Fitting a nanobody to a cyanobacterial plasmid stabilization protein

An arginine sits on one helix of this plasmid stabilization system protein from Cyanophyceae, with acidic and aromatic neighbours close by and a short strand alongside. The binder designed against it was a 125-residue nanobody. All structures and effects on binding here came from a computer model's assessment of the interface, with nothing measured.

Target: MGTYSFSDAALADLETISVSLSEINPDLAIRFFEKVRDKCRQFAQFPNMGKNYSHIKTNLRGLIVENHIIFYFPRPDGIDIVRIINGYRDLESLNI

Starting nanobody: QVQLQESGGGLVQPGGSLRLSCAASGLLYLIADVGWFRQAPGKEREFVAMIDYRGGSTDYADSVKGRFTISRDNGKNTVYLQMDSLKPEDTAVYYCAADVNGKGPARLESAYSSWGQGTQVTVSS

Folding the sequences together gives this model.
């Protein structure tokens, strides 16, 4: 019903994360990506469920998968994922 | 981006079988739903089959249901289309396509952002 999309930046973030996880264990990369796709489909149905990050950028929301925050903008019919960032970083210094 | 390359096409007699392969590069394949489409001469490209990124959900066009089987091997980054009981009307260029963005119904070409170059399948006596 609801849809999601990944920006070019978010796809680049995913590639970086997957390289790191695959160097440890390819199964870790697979499981992480499964969780990412599952959460994105879930939040596409309820776009306003994510934590409010409007202090970083207007209308920005986030959802968590393991140690990462998936940043997105809600739509009436889904979400647009803009970045996928390690949650231990200083989030206010990020260029989103 | 997912880069895709089809292989396994060729000439086969009616009633025969072929297995098409769609080899993907890049780790984003792990989150990609993959579809097969085909285009016969003078016709619009049409949906054939799809498989979701986990391999647990598949869909088939009515014209191929029961004869074609889609599967994936995530360890080899490859999606397969096993085509059995081939008919002359199955003659077409077959394309694989990938969707990493979750856009739209999987039967529509517009749902897919990455496309292979195509492989020719010819079924003739």
């Amino acid at each position: 019903m609801g849809t999601y999309s990944f920006s070019d930046a978010a796809l680049a973030d995913l590639e970086t994360i997957s390289v790191s996880l695959s160097e440890i264990n390819p199964d870790l990369a697979i499981r992480f990506f499964e969780k990412v796709r599952d959460k994105c489909r879930q939040f596409a149905q309820f776009p306003n469920m994510g934590k409010n990050y409007s202090h970083i950028k207007t209308n920005l929301r986030g959802l968590i998968v393991e140690n990462h925050i998936i940043f997105y903008f809600p739509r009436p019919d889904g979400i647009d994922i803009v970045r996928i960032i390690n949650g231990y970083r200083d989030l206010e210094s990020l260029n989103i | 981006q997912v880069q895709l390359q089809e292989s396994g096409g060729g000439l086969v007699q009616p009633g025969g079988s072929l297995r098409l392969s769609c080899a993907a590069s890049g780790l984003l394949y792990l989150i990609a739903d993959v579809g097969w489409f085909r285009q016969a001469p003078g016709k619009e490209r049409e949906f054939v089959a799809m498989i979701d990124y986990r391999g647990g959900s598949t869909d088939y066009a009515d014209s191929v249901k029961g004869r074609f089987t889609i599967s994936r091997d995530n360890g080899k980054n490859t999606v397969y289309l096993q085509m059995d009981s081939l008919k002359p009307e199955d003659t077409a260029v077959y394309y694989c396509a990938a969707d990493v963005n979750g856009k739209g119904p999987a039967r529509l070409e517009s749902a897919y952002s990455s496309w292979g170059q195509g492989t020719q399948v010819t079924v003739s006596s």

Residues are numbered sequentially along each chain, without an antibody numbering scheme. At each step a script made one or more swaps in the nanobody, and the result was compared with the running best. The starting design could not be placed reliably on the target.

Step 1. A32R put a long, positive side chain into CDR1, replacing an alanine with no assignable contacts. The swap was predicted to be damaging and was dropped. This variant could not be placed reliably either, so no contact explained the result.

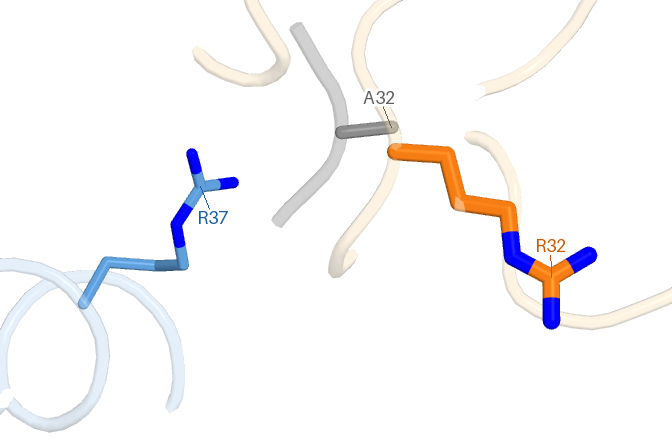
A32R near the target's Arg37, with the old side chain gray, the new one orange and target residues blue. The close-ups each come from a single predicted structure, whose polar contacts are dashed; the description keeps to bonds found in a majority of the models.

Step 2. Y53K exchanged a CDR2 tyrosine, also without known partners, for lysine. The prediction was again damaging, and the starting design stayed. The binding position remained uncertain, leaving the cause open.

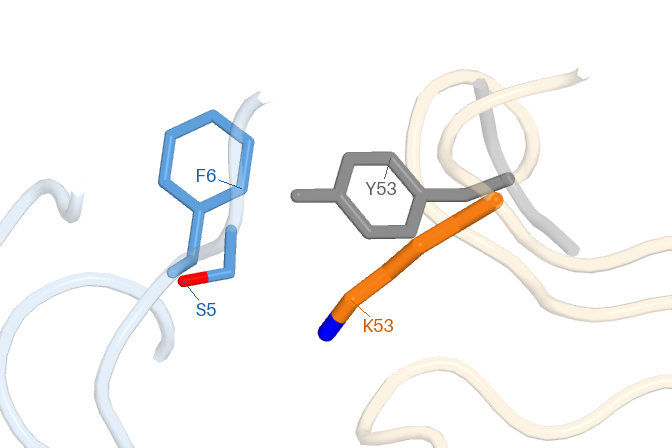
Y53K with the target's Ser5 and Phe6, the old binder laid onto the new pose.

Step 3. L27H/A32P/Y53F changed two CDR1 residues and one in CDR2, none with established contacts. Together they were predicted to be advantageous and became the running best. A defined interface appeared: His27 rested against the target's Glu15, Pro32 grazed Arg37, and Phe53 lay against Glu34 and Arg37. Proline may have stiffened CDR1 in a useful shape, but no swap could be credited individually.

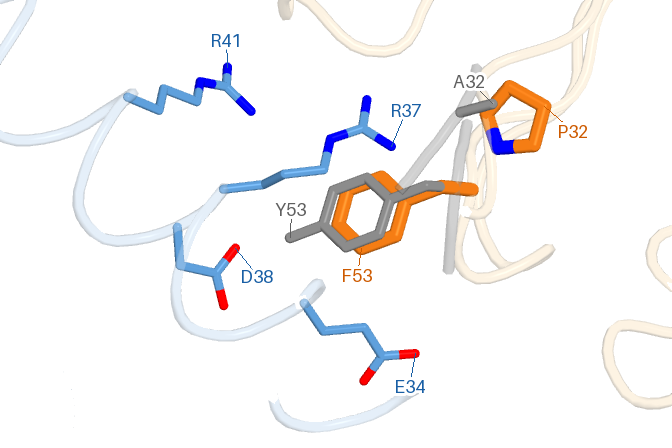
Y53F and A32P beside the target's Glu34, Arg37, Asp38 and Arg41.

Step 4. G102E added an acid to CDR3, where glycine had only brushed the target's Tyr4 and Arg37. This proved strongly advantageous in the prediction and was carried forward. Glu102 formed salt bridges with Arg37 and Arg41, leaned on Tyr4, and hydrogen-bonded to it backbone to backbone. Elsewhere, the binder's His27 gained a hydrogen bond to Glu15 and Val100 a backbone hydrogen bond to Arg37, while its Tyr29 lost a hydrogen bond to Ser22 but met Pro26. Pairing a carboxylate with two neighbouring arginines probably anchored the loop.

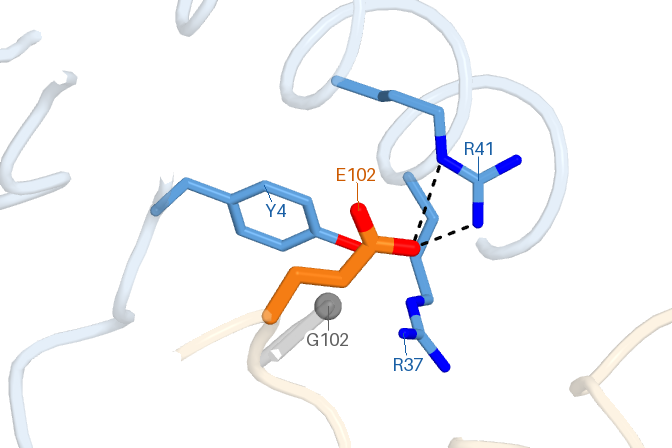
G102E with the target's Tyr4, Arg37 and Arg41.

Step 5. A106R replaced a CDR3 alanine that had no lasting contact with the target. The swap was predicted to be tolerated, with essentially no change, and was not kept. Arg106 came close to the target's Arg37, a meeting of like charges with no evident cost. Perhaps the flexible side chain had room to limit the repulsion.

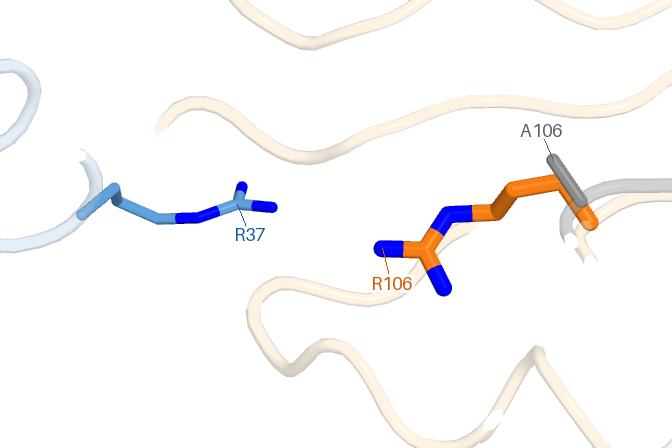
A106R near the target's Arg37.

Step 6. L30V/D33T/F53V altered Leu30, which nestled against the target's Leu14 and Phe33; Asp33, which formed a salt bridge with Arg37; and Phe53, which covered Glu34 and Arg37. The model judged the set severely damaging and could no longer settle on a binding position. Shrinking two hydrophobic side chains while removing a charge pair plausibly took away too much, though the share of each was unknown.

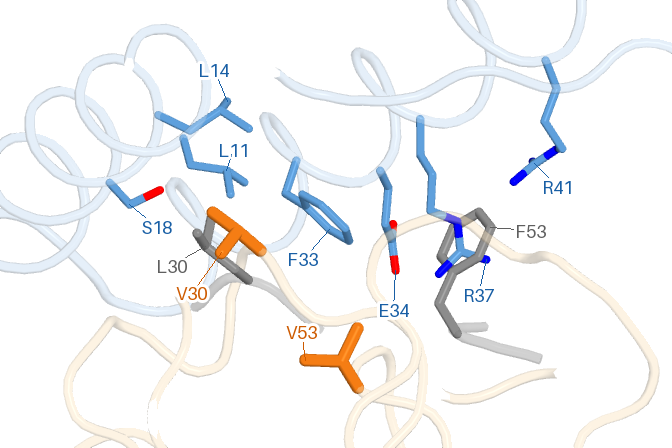
L30V and F53V with target residues including Leu14, Phe33, Glu34 and Arg37.

Step 7. R54H/E102L changed both Arg54, which paired with the target's Glu34 and Asp38, and Glu102, the partner of Arg37, Arg41 and Tyr4. The predicted effect was heavily damaging, and no dependable complex emerged. Histidine is shorter than arginine and mostly neutral, and leucine has no charge, so the likely cause was the loss of salt bridges from two loops at once.

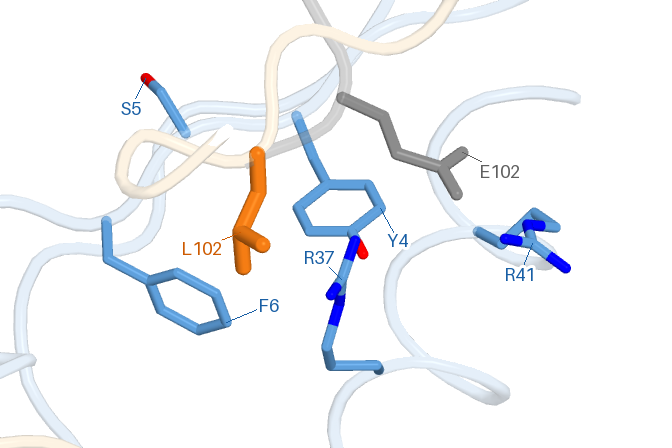
E102L laid onto the earlier design's pose, with the target's Tyr4, Arg37 and Arg41.

Step 8. Y29G/P32Y/D99P involved Tyr29, which lay across the target's Ser18, Ser22, Pro26 and Ala29, along with Pro32 and Asp99, each in faint contact with Arg37. This combination was predicted to be very damaging. The nanobody lost its defined position. Removing the Tyr29 ring may have been responsible, but adding a glycine, removing one proline and introducing another could also have reshaped the loops.

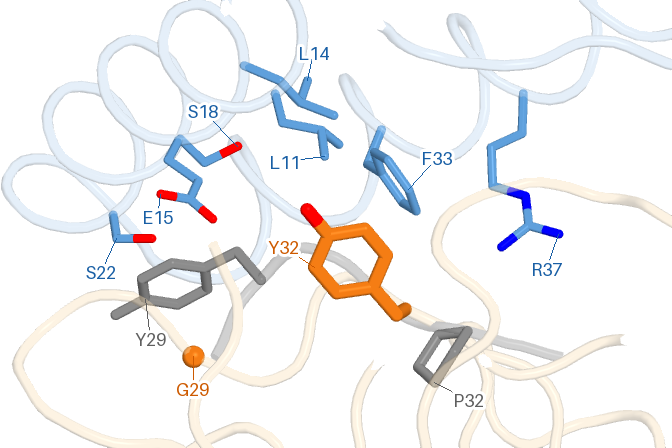
Y29G and P32Y with target residues including Ser18, Ser22, Phe33 and Arg37.

Step 9. Y29L/F53W put leucine in place of the ring spanning the target's Ser18, Ser22, Pro26 and Ala29, and enlarged the ring lying on Glu34 and Arg37. The pair was markedly damaging in the prediction. Leu29 reached only Ser18. Trp53 kept the phenylalanine's partners, but the binder's Arg54 lost its salt bridge with Glu34. Reduced coverage and a disturbed CDR2 may both have contributed.

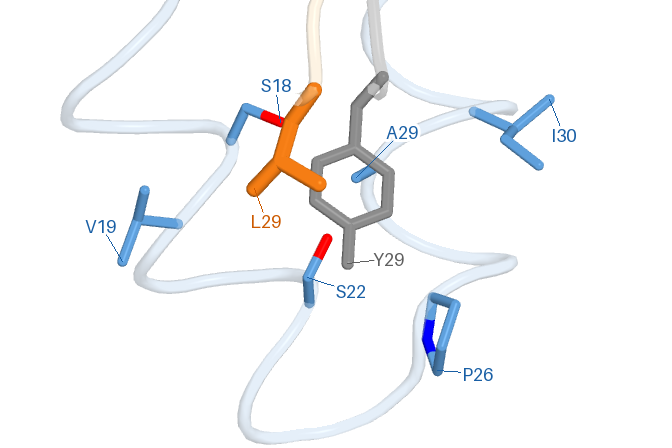
Y29L with target residues including Ser18, Ser22, Pro26 and Ala29.

Step 10. Y29T acted alone on the tyrosine covering the target's Ser18, Ser22, Pro26 and Ala29. It was predicted to be damaging and was discarded. Thr29 touched only the target's Ala29, and new contacts with Arg41, a salt bridge from Asp52 and packing from Phe53, did not compensate. Threonine kept a hydroxyl, which suggested that the broad ring was what this surface needed.

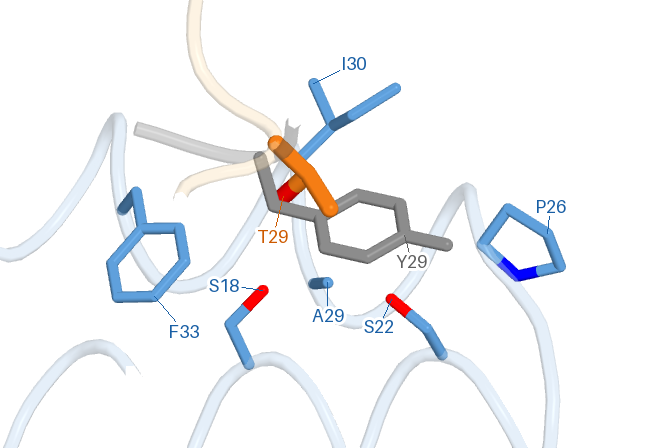
Y29T with target residues including Ser18, Ser22, Pro26 and Ala29.

Step 11. F53W/N101Q/E102S changed Phe53, on the target's Glu34 and Arg37; Asn101, which touched Ser5 and hydrogen-bonded to the Phe6 backbone; and Glu102, which engaged Tyr4 and both arginines. The computed outcome was damaging. Trp53 and Gln101 preserved the old contacts, with Gln101 also resting on Phe6, and the binder's Ile31 met the target's Ile30. Ser102 held on to Tyr4 but offered no salt bridges. Arg54 also let go of Glu34, and Val100 lost its hydrogen bond to Arg37. The missing charge pairs seemed the likeliest cause.

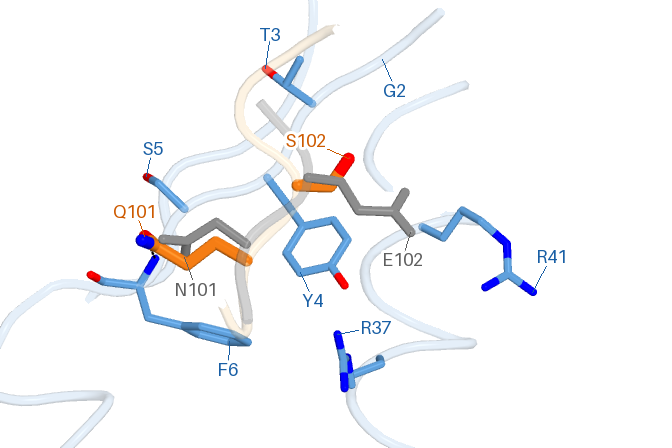
E102S and N101Q with the target's Tyr4, Ser5, Phe6, Arg37 and Arg41.

Step 12. F53Y/G104Y returned a hydroxyl to the ring on the target's Glu34 and Arg37, and replaced a CDR3 glycine that skimmed Thr3. The pair was predicted to be advantageous and became the running best. Tyr53 extended its contacts to Asp38 and Arg41, hydrogen-bonding to both the side chain and backbone of Asp38. The binder's Asp52 gained a salt bridge with Arg41, and framework Asn74 a hydrogen bond to Glu34. Tyr104 found no consistent partner, so the contacts pointed to Tyr53, although neither swap was tested alone.

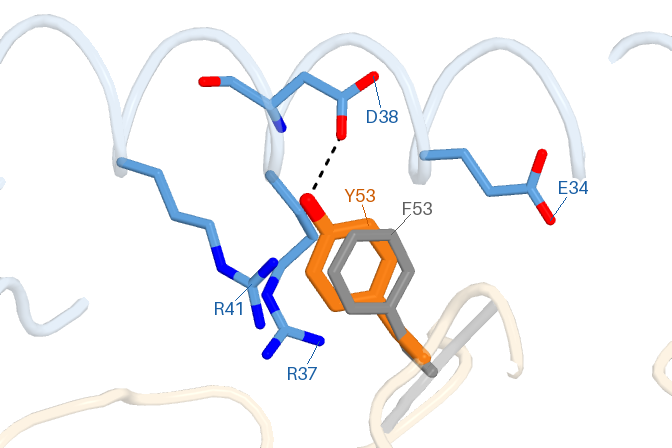
F53Y with the target's Glu34, Arg37, Asp38 and Arg41.

Step 13. I31T/D33W changed two CDR1 residues that held the target's Arg37, Ile31 through a backbone hydrogen bond and Asp33 through a salt bridge. Predicted binding suffered a severely damaging change, with no reliable placement. Threonine could in principle keep a backbone bond, whereas tryptophan removed the charge and added bulk, making D33W the more plausible, though unproven, cause.

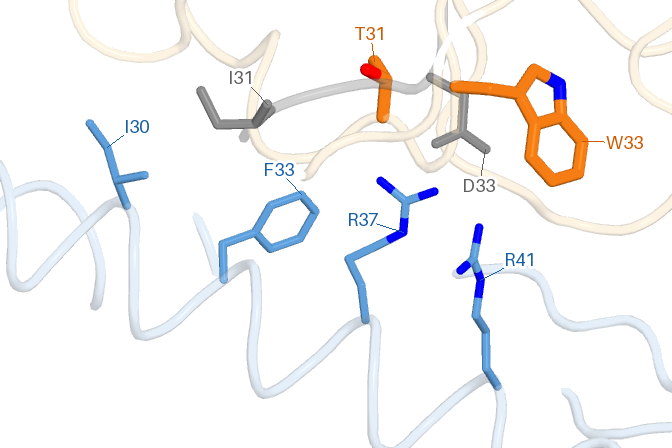
I31T and D33W laid onto the earlier design's pose, with the target's Ile30, Phe33, Arg37 and Arg41.

Step 14. Y29R/D33S/E102L replaced the tyrosine on the target's Ser18, Ser22, Pro26 and Ala29, plus Asp33, paired with Arg37, and Glu102, paired with Arg37 and Arg41. The trio was predicted to be highly damaging, and the model could not position it with confidence. Both acidic partners of Arg37 were gone, which probably compounded the loss of the ring.

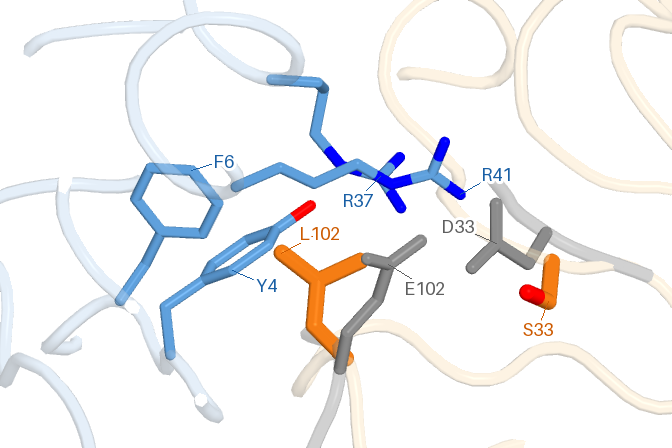
E102L and D33S laid onto the earlier design's pose, with the target's Tyr4, Phe6, Arg37 and Arg41.

Step 15. L30Y put a larger, more polar side chain where leucine sat against the target's Leu14 and Phe33. The prediction came out damaging. Tyr30 hydrogen-bonded to the backbone of the target's Leu11 but gave up both hydrophobic contacts. On this greasy patch, a close nonpolar fit appeared to be worth more than the new bond.

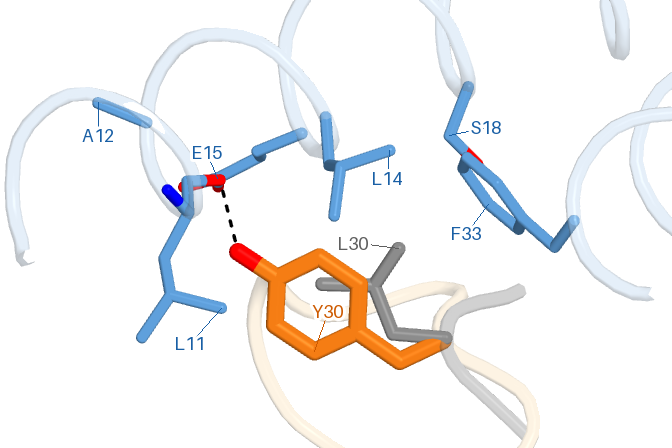
L30Y with target residues including Leu11, Leu14 and Phe33.

Step 16. L30I/V100T/K103I altered Leu30, on the target's Leu14 and Phe33; Val100, which touched Phe6 and Phe33 and bonded to Arg37 through its backbone; and Lys103, beside Ser5. The model found this strongly damaging and gave no trustworthy complex. Isoleucine branches closer to the backbone than leucine, and threonine brings a hydroxyl to valine's shape. Either might have spoiled the fit around the target's Phe33, and a role for K103I could not be excluded.

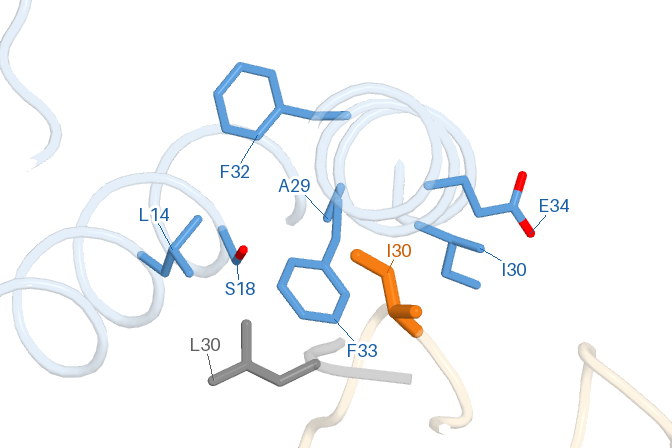
L30I laid onto the earlier design's pose, with target residues including Leu14 and Phe33.

Step 17. Y29L/E102G/K103R changed the ring over the target's Ser18, Ser22, Pro26 and Ala29, the glutamate on Tyr4, Arg37 and Arg41, and the lysine against Ser5. A very damaging effect was predicted. Leu29 touched the target's Phe33 instead, while Val100 lost that contact. Gly102 kept only the backbone bond to Tyr4, Arg103 had no stable partner, and Tyr104 reached the target's Met1. The backbone bond alone seemed a poor substitute for the glutamate's salt bridges, though the other swaps may have added to the loss.

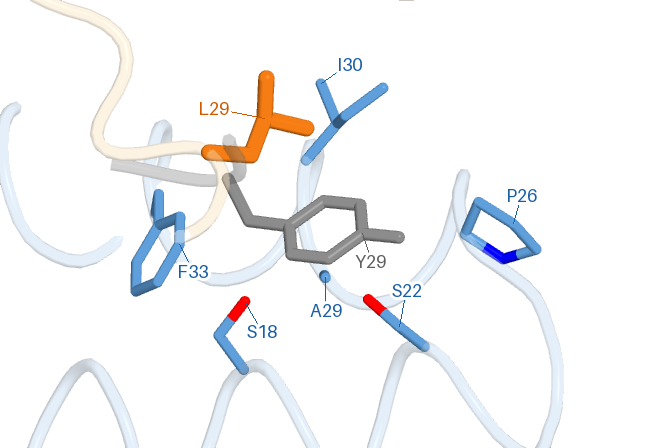
Y29L with target residues including Ser18, Ser22, Pro26 and Phe33.

Step 18. Y29L, by itself, replaced the tyrosine resting on the target's Ser18, Ser22, Pro26 and Ala29. It was predicted to be damaging, so the running best stood. Leu29 only grazed Ser18, Ser22 and Phe33, although the binder's Leu28 picked up a contact with Glu15. Hydrophobicity alone apparently could not replace the reach and flat face of the ring.

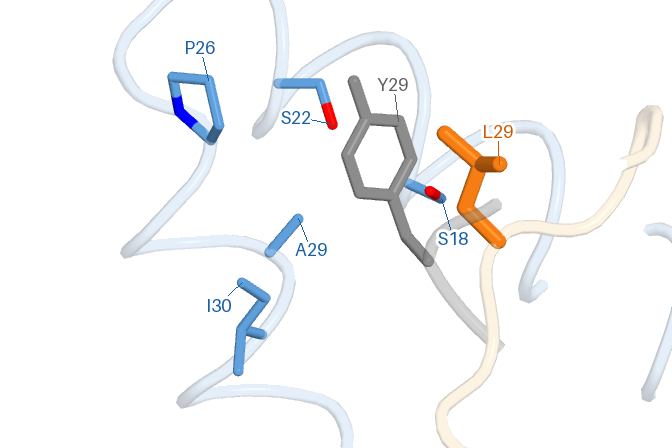
Y29L with the target's Ser18, Ser22, Pro26, Ala29 and Ile30.

The best design overall came from step 12. It carried L27H/A32P/G102E/G104Y, with position 53 back at its original tyrosine. Its modelled interface was confident, and its predicted binding was far better than that of the start.

Final nanobody: QVQLQESGGGLVQPGGSLRLSCAASGHLYLIPDVGWFRQAPGKEREFVAMIDYRGGSTDYADSVKGRFTISRDNGKNTVYLQMDSLKPEDTAVYYCAADVNEKYPARLESAYSSWGQGTQVTVSS

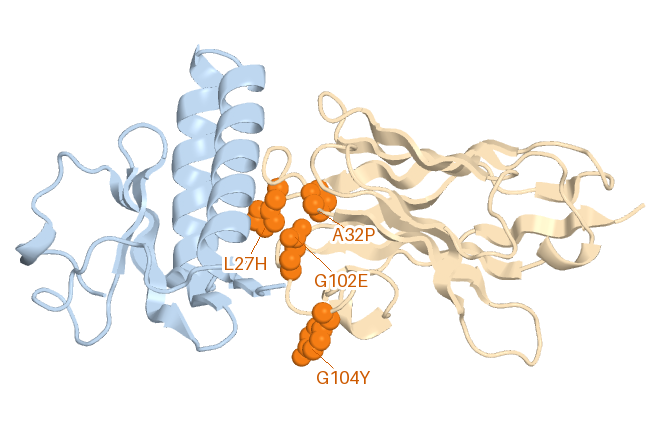
The final complex, with the target pale blue, the binder pale orange and side chains that differ from the start as orange spheres.

The predictions favored a binder that surrounded the target's Arg37 and Arg41 with acids. Glu102, the only gain traced to a single swap, paired with both, while Asp33 met Arg37 and Asp52 met Arg41. The binder's Ile31 and Val100 added backbone bonds to Arg37. The target's neighbouring Glu34 and Asp38 suited the opposite charge, from Arg54, and an aromatic hydrogen-bond donor, Tyr53.

Beyond the charges, the model preferred tyrosine at binder position 29 to span Ser18, Ser22, Pro26 and Ala29, and leucine at 30 against Leu14 and Phe33. Nonpolar Val100 covered Phe6 and Phe33, the binder's residues 101 to 103 followed the target's strand from Tyr4 to Phe6, and His27 bonded to Glu15.

The predictions argued against smaller side chains at binder position 29 and tyrosine at 30. They also disfavored every variant that removed the charge at 33, 54 or 102, or placed tryptophan at 53, although those swaps always came with others.